The target was a molecular chaperone.

Target sequence: MKVVAVILGMLLYALNVQAGPAINVGVVYDYLDGDKSTYLKRIFNGGSSTAFVKVEVLEIVYDEQGVGREVALKSQAGVSARDGLMASPARLIIPVNGMQGTRLLYLGARSKERYFRVRYIPVVPEKEDAFAVSEEEREVYQNTLQAGVSVLAGYGTVFFVRPQDTRFDTRIDDDKGRYAIRNNGNSVILVDEFKSCVVGKPEDCHPTTKNHVLPGRTFSFIKEAGREYRFKLVEGLSQKNQAVKG

Starting binder sequence: GYTTEEAKEIIREKIKETLGDSYSEEKVQKALSAVKDLLEENEGDIDIEDNLIYSPNSPLPFQLVLR

A model of the two together, with the target as the first chain:
Amino acid sequence: MKVVAVILGMLLYALNVQAGPAINVGVVYDYLDGDKSTYLKRIFNGGSSTAFVKVEVLEIVYDEQGVGREVALKSQAGVSARDGLMASPARLIIPVNGMQGTRLLYLGARSKERYFRVRYIPVVPEKEDAFAVSEEEREVYQNTLQAGVSVLAGYGTVFFVRPQDTRFDTRIDDDKGRYAIRNNGNSVILVDEFKSCVVGKPEDCHPTTKNHVLPGRTFSFIKEAGREYRFKLVEGLSQKNQAVKG
Amino acid sequence: GYTTEEAKEIIREKIKETLGDSYSEEKVQKALSAVKDLLEENEGDIDIEDNLIYSPNSPLPFQLVLR
């Protein structure tokens, strides 16, 4: 496994050191409150060389079956250049052990929640990428790279643009065989740190999950005898711990 | 999106095309090893554009760098 200095992803990776850049975006789910139009995202470089990062944005469009599709903003017919989510700057140069920020600016309608994929992609800078470096600086960087094949890990975050009048309305249906959490509100809720454990054995649990429940959708599970379930129900800044017996 | 085997072949062909005489199976396996989890966990949902390897179901895109 190539070494990646990713704080959120380190459960699968040992402490690994790689030559080259290694970026970290902190969290991979970002939420823009309904009364806000900008969000500052910070990107850190814990690698051994400067990170040249391209920031790219796509919209995630869900169909009636809840299946998401990532689309380029230009592919939305009739969308003006100022509709959607923009990153400024869209090109970051992050020194070793340094941090740079980009401002994610949303322009457009706020009656319904919208969803975006934001990619932070470390690259070898090319002239057409329009990084703010001289041709000489770019060539010096290219000459420090190892010949052959390298793989640089990026991040694709999900960015949630909450509606202006954000309203949470979570309904829980708890019967003898099934537990269901229905989102009757207009903004995403989170079933966080969800785990299923053997009763009386707190170390004997399935891996935890993080589950986003979009407006109009339901998260559910079958209750099994001898198991207990715990999770955090997150509605914006509100968190409630829930415990469910099988 | 591509299957795991289709993605592996595309990556192999990109490496062969770019590196020419510097091509080796060791370099291919280095790249495939680095993206192994992405490829195996997203069968049929892998996208490769230019040298960016990603899936809509994964938070970790990978940039293939060939020199």

All structures here were computed rather than measured, as was every verdict on whether a change strengthened, weakened or preserved binding.

## Round 1: P56R and R67S

We began with P56R and R67S in the binder's loops. Predicted binding became far weaker, and no reliable bound arrangement emerged. The backbone of P56 had hydrogen-bonded to target R117, while R67 had rested against target L145 and bonded to the backbones of Q142 and G148. Either replacement could have been responsible, and the starting design remained the running best.

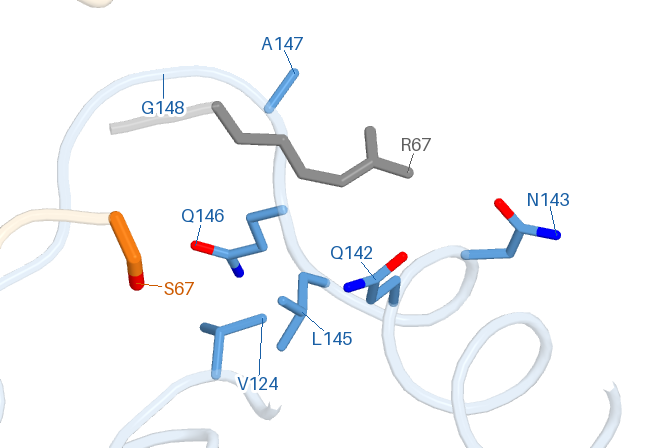
R67S overlaid on the earlier design's pose near target Q142, L145 and G148, with the old side chain gray, the new one orange and target residues blue. These views use one predicted model apiece and draw its polar contacts as dashes; some don't hold up in repeat predictions, and the text doesn't count them.

## Round 2: I15V and L60K

Next came I15V in the binder's first helix and L60K in its third strand. This pair gave stronger predicted binding and became the running best. The smaller V15 only grazed target V149, where I15 had packed, but binder K30 now leaned on that valine. K60 lay against target Y155 as leucine had, plausibly through the hydrocarbon stretch of its side chain. Neither replacement could be credited separately.

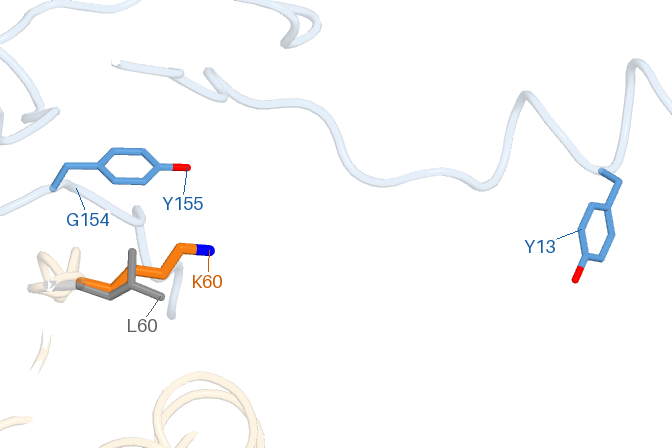
L60K beside target G154 and Y155.

## Round 3: F62D and L66S

With F62D and L66S, both in the third strand, predicted binding was much weaker and the binder could not be placed with confidence. F62 had covered target V151 and A153, and L66 had covered V149. Aspartate and serine offer little to such nonpolar surfaces, so lost hydrophobic packing was a likely cause, though each replacement's share was unknown.

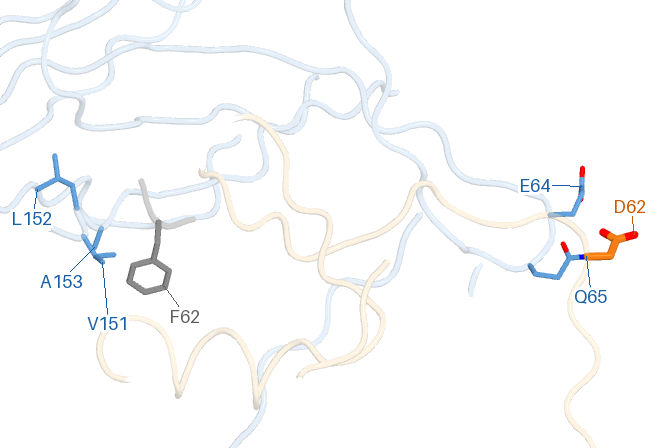
F62D overlaid on the earlier design's pose near target V151 and A153.

## Round 4: L64W

The single replacement L64W, midway along that strand, also made predicted binding far weaker, leaving no dependable model of the complex. The leucine had only brushed target V149, S150 and V151. A light contact need not mean spare room: tryptophan may have crowded the interface or disturbed the binder's own fold.

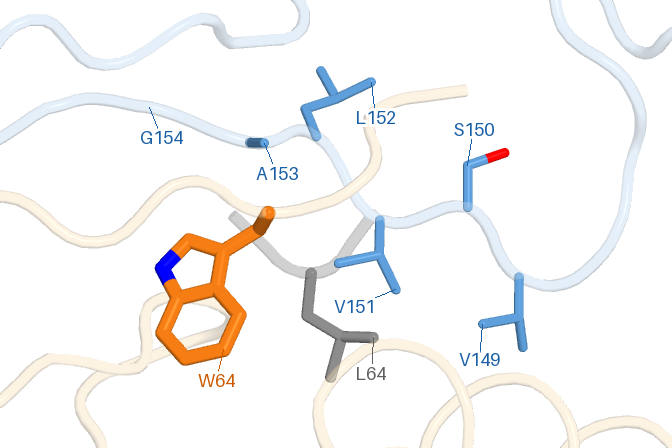
L64W overlaid on the earlier design's pose along target V149, S150 and V151.

## Round 5: T18K and P56K

We then tried T18K in the first helix with P56K in the loop before the third strand. Predicted binding grew stronger, and both joined the running best. Position 18 had no lasting contact with the target before or after, and K56 kept the backbone hydrogen bond to target R117 that proline had made. These contacts did not explain the gain.

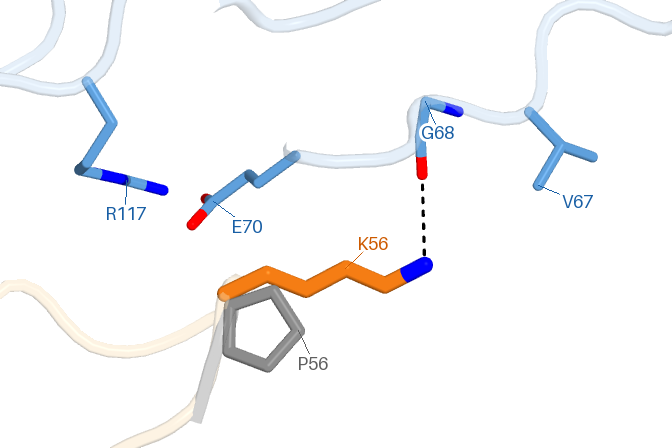
P56K near target G68, E70 and R117.

## Round 6: K56Q

Changing that loop position again, with K56Q, led to far weaker predicted binding, so lysine stayed. The glutamine kept the backbone bond to target R117 and even added packing against E70. Nothing in those contacts accounted for the drop, a reminder that an extra contact need not help.

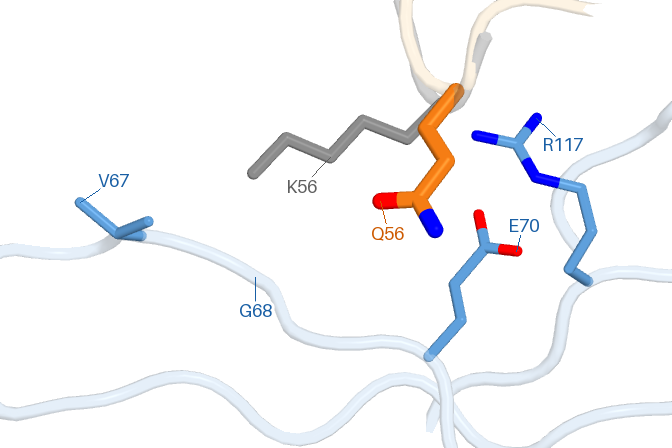
K56Q near target E70 and R117.

## Round 7: L52F and P59V

L52F in the binder's second strand came with P59V just before its third. The pair was predicted to bind much more weakly, with no trustworthy placement on the target. L52 had nestled against target R119 and I121, and P59 had shared a backbone hydrogen bond with G156. A bulkier ring or an altered loop shape might have upset the fit, but the two could not be separated.

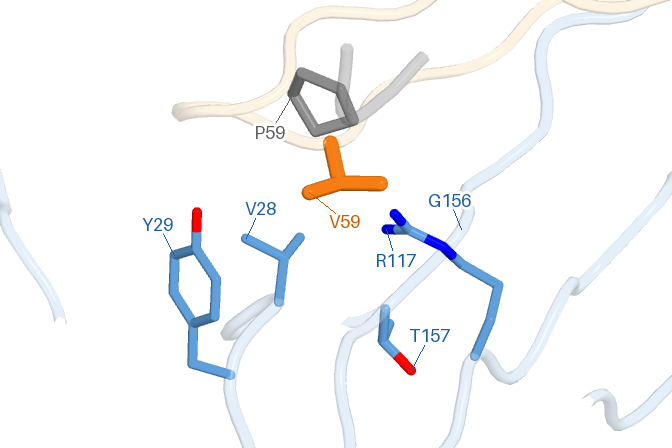
P59V near target V28 and G156.

## Round 8: P61L

For P61L, early in the third strand, predicted binding was far stronger, and this design became the running best. Proline had packed against target G154 and Y155 and made a backbone hydrogen bond with G154. Leucine kept all of that and also reached R119 and I121 on another target strand.

The longer nonpolar side chain probably covered surface that proline had left open. Leucine also has the backbone NH that proline lacks, which may have suited the strand better. Since it came alone, this replacement could take the credit.

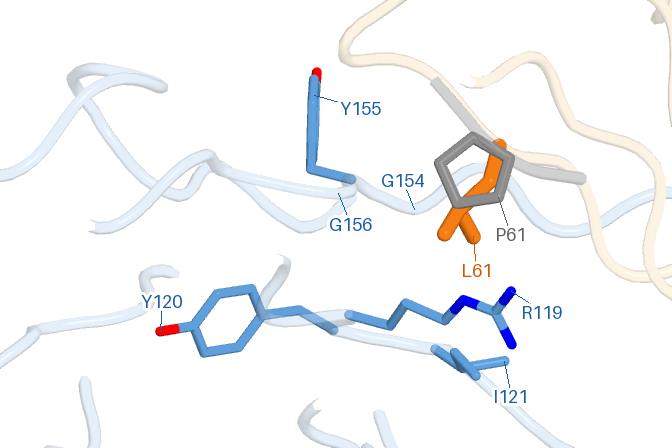
P61L among target R119, I121, G154 and Y155.

## Round 9: P59S

P59S left predicted binding about the same and was not adopted. In the running best, this loop proline touched target V28 and bonded to G156 backbone to backbone, and serine did both as well. The proline ring therefore seemed dispensable here.

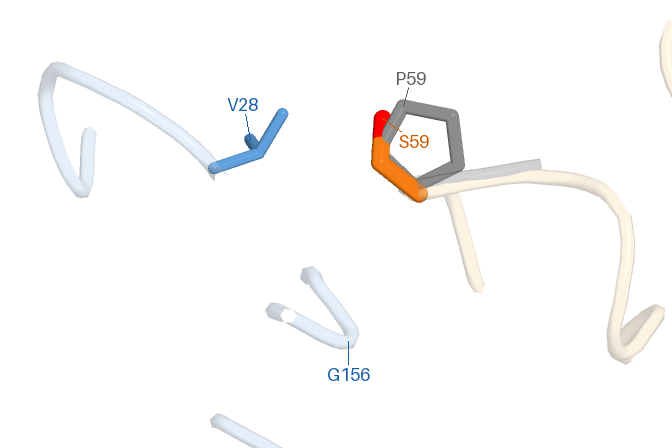
P59S beside target V28 and G156.

## Round 10: E49D and L61I

Two conservative replacements followed, E49D in the first strand and L61I in the third. Predicted binding hardly moved, and the running best stood. The shorter aspartate lost the salt bridge that E49 had made with target R119. Isoleucine gave up target I121 but retained the packing on R119, G154 and Y155 and the backbone bond to G154. Neither lost contact appeared essential.

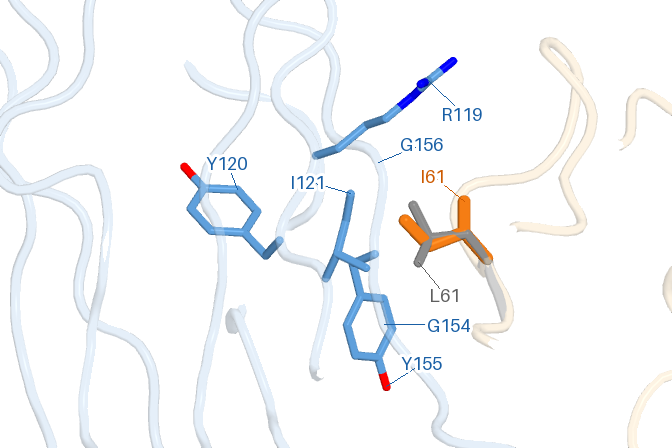
L61I among target R119, I121, G154 and Y155.

## Round 11: Y54F and K56I

Pairing Y54F in the second strand with K56I in the following loop produced far weaker predicted binding. Y54 had packed against target R119 and hydrogen-bonded to it, while K56 by now bonded to both target R117 and the backbone of G68.

The variant settled in a different position, with F54 on target V151 and A153 and I56 skimming V149 through V151. Removing polar groups may have made the original placement less favorable, though neither replacement was tested alone.

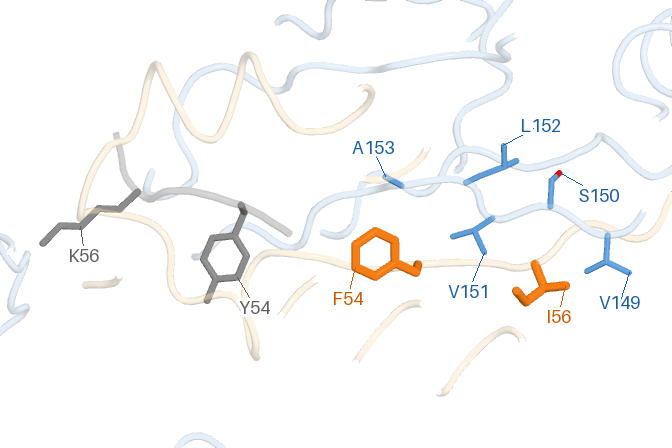
K56I and Y54F near target V149 through A153, with the old binder overlaid on the new pose.

## Round 12: L52Y and L64H

When the binder's strands received L52Y and L64H, predicted binding again became much weaker. Y52 held on to target I121 but lost R119, and H64 only grazed S150 and V151. Binder K27 and K30 also lost their hold on target V149, although binder L19 came into contact with it. The rings may have shifted how the helices sat against the target.

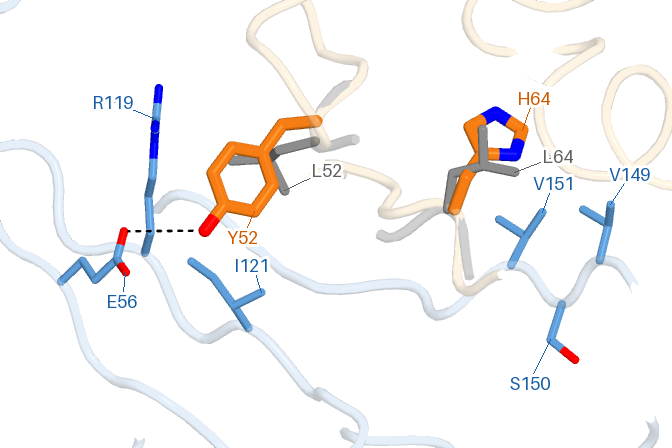
L52Y and L64H with target R119, I121 and V149 through V151.

## Round 13: A34P and R67A

A34P in the second helix and R67A at the binder's C-terminus left predicted binding essentially unchanged, and neither was kept. P34 packed on target V151 as alanine had, although binder K30 lost its hydrogen bond to the V149 backbone. A67 no longer reached target L145, but it lay against G148 and preserved the backbone bond there. The long arginine side chain thus looked optional in this setting.

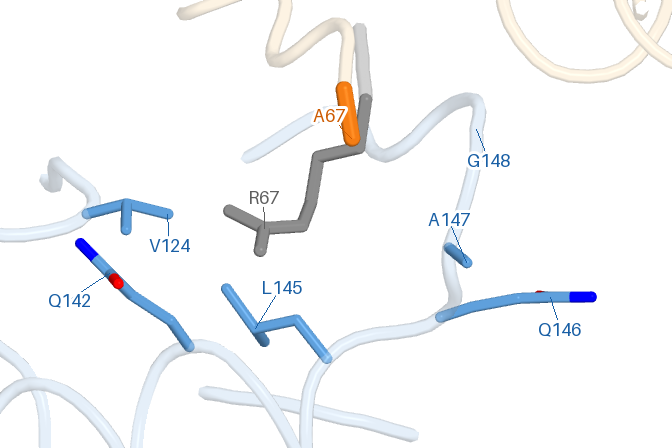
R67A near target L145 and G148.

## Round 14: P59H and V65Y

The loop replacement P59H, together with V65Y in the third strand, gave weaker predicted binding. H59 kept proline's contacts and added hydrogen bonds to target Y29 and the G156 backbone. Y65 gained a hydrogen bond to target E126 and still touched V124 and bonded to the S150 backbone, but lost valine's packing on S150 and L152.

Elsewhere, binder R67 left target L145, while binder K56 met target E70. The new polar contacts may not have repaid the lost packing, since such groups can bond to water anyway.

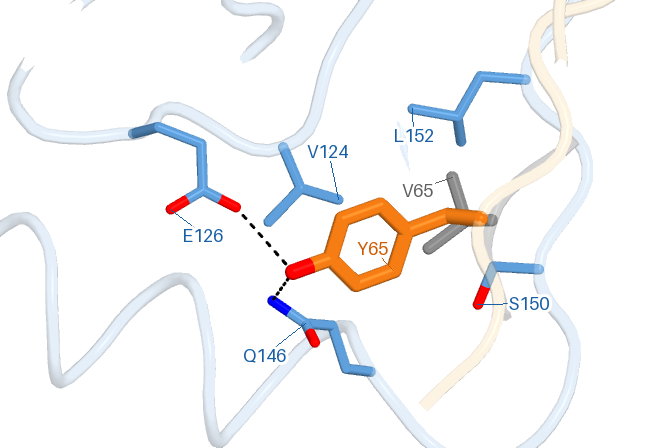
V65Y near target V124, E126, S150 and L152.

## Round 15: L52I and L64F

Predicted binding with L52I and L64F was weaker than for the running best, though both strand positions stayed nonpolar. I52 kept target I121 but lost R119. F64 pressed on target V151, which leucine had only brushed, while binder K30 stopped packing on V149. Shape seemed to matter beyond hydrophobicity, at one or both positions.

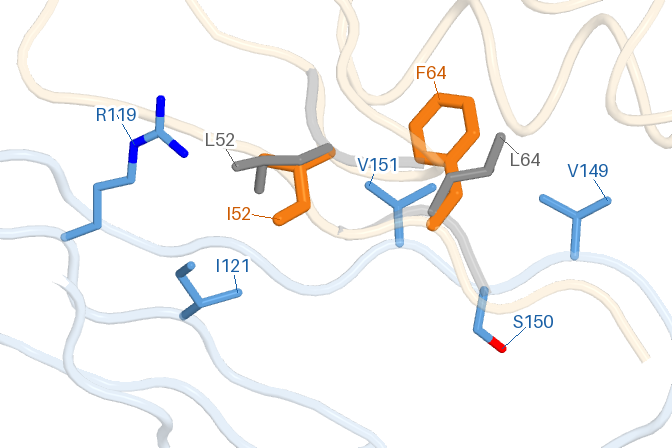
L52I and L64F with target R119, I121 and V149 through V151.

## Round 16: K56A

Trimming the loop lysine with K56A made little difference to predicted binding, and the running best was retained. Alanine lost the hydrogen bond to the target G68 backbone but kept its own backbone bond to R117. A positive charge was apparently unnecessary here, so charge loss alone was a poor explanation for the glutamine result in round 6.

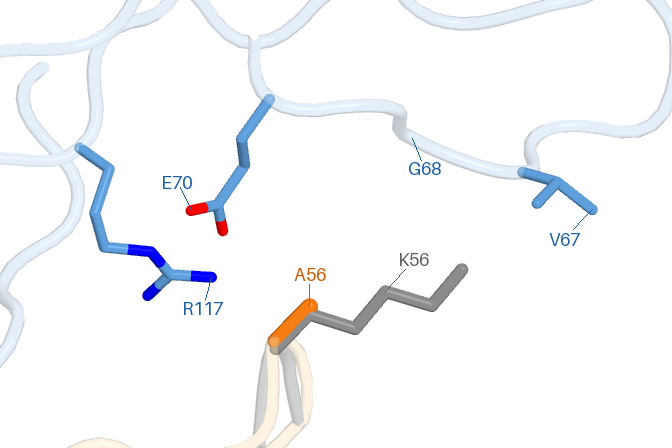
K56A near target G68 and R117.

## Round 17: E49K and Q63L

With E49K in the first strand and Q63L in the third, predicted binding stayed about level, so neither was carried forward. Reversing the charge removed the salt bridge to target R119, which again seemed expendable. L63 lost glutamine's contact with target I121 but kept the packing on V123 and the backbone bond with L152.

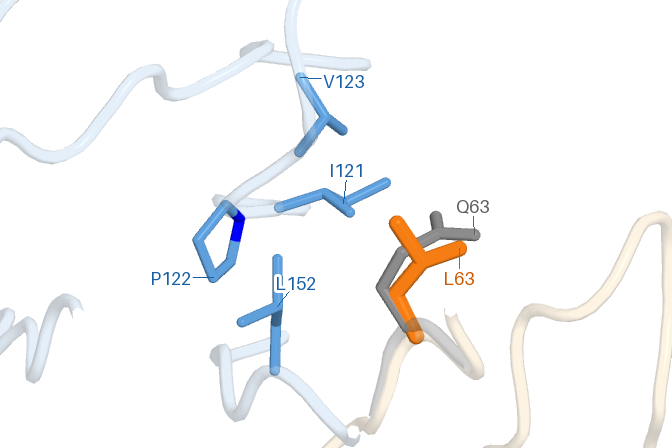
Q63L near target I121, V123 and L152.

## What the predictions favor

The best design overall came from round 8. It carried I15V, T18K, P56K, L60K and P61L, had a confidently modelled interface, and was predicted to bind far more strongly than the start.

Final binder sequence: GYTTEEAKEIIREKVKEKLGDSYSEEKVQKALSAVKDLLEENEGDIDIEDNLIYSKNSPKLFQLVLR

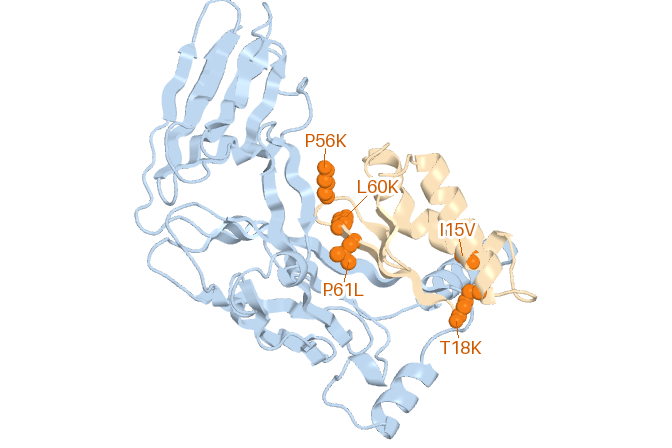
The whole final complex, with the target pale blue, the binder pale orange and side chains that differ from the start as orange spheres.

For this target, the predictions favor a binder strand running along G148 through G156, paired through backbone hydrogen bonds from binder positions 59, 61, 63, 65 and 67. The clearest side-chain preference is for leucine at 61, reaching target R119 and I121, with isoleucine apparently comparable.

Paired replacements suggest keeping nonpolar F62 and L66 over target V149, V151 and A153, and compact V65 against V124 and L152. They also suggest retaining L52 and Y54 against target R119, while the binder's helices help cover V149 and V151. There appears to be more freedom at binder positions 49, 63 and 67, and room for serine at 59 or alanine at 56.

The predictions argue against tryptophan at 64 and glutamine at 56, each unfavorable on its own. More tentatively, they discourage other rings at 52 or 64, small polar residues at 62 and 66, and trading snug packing for additional hydrogen bonds.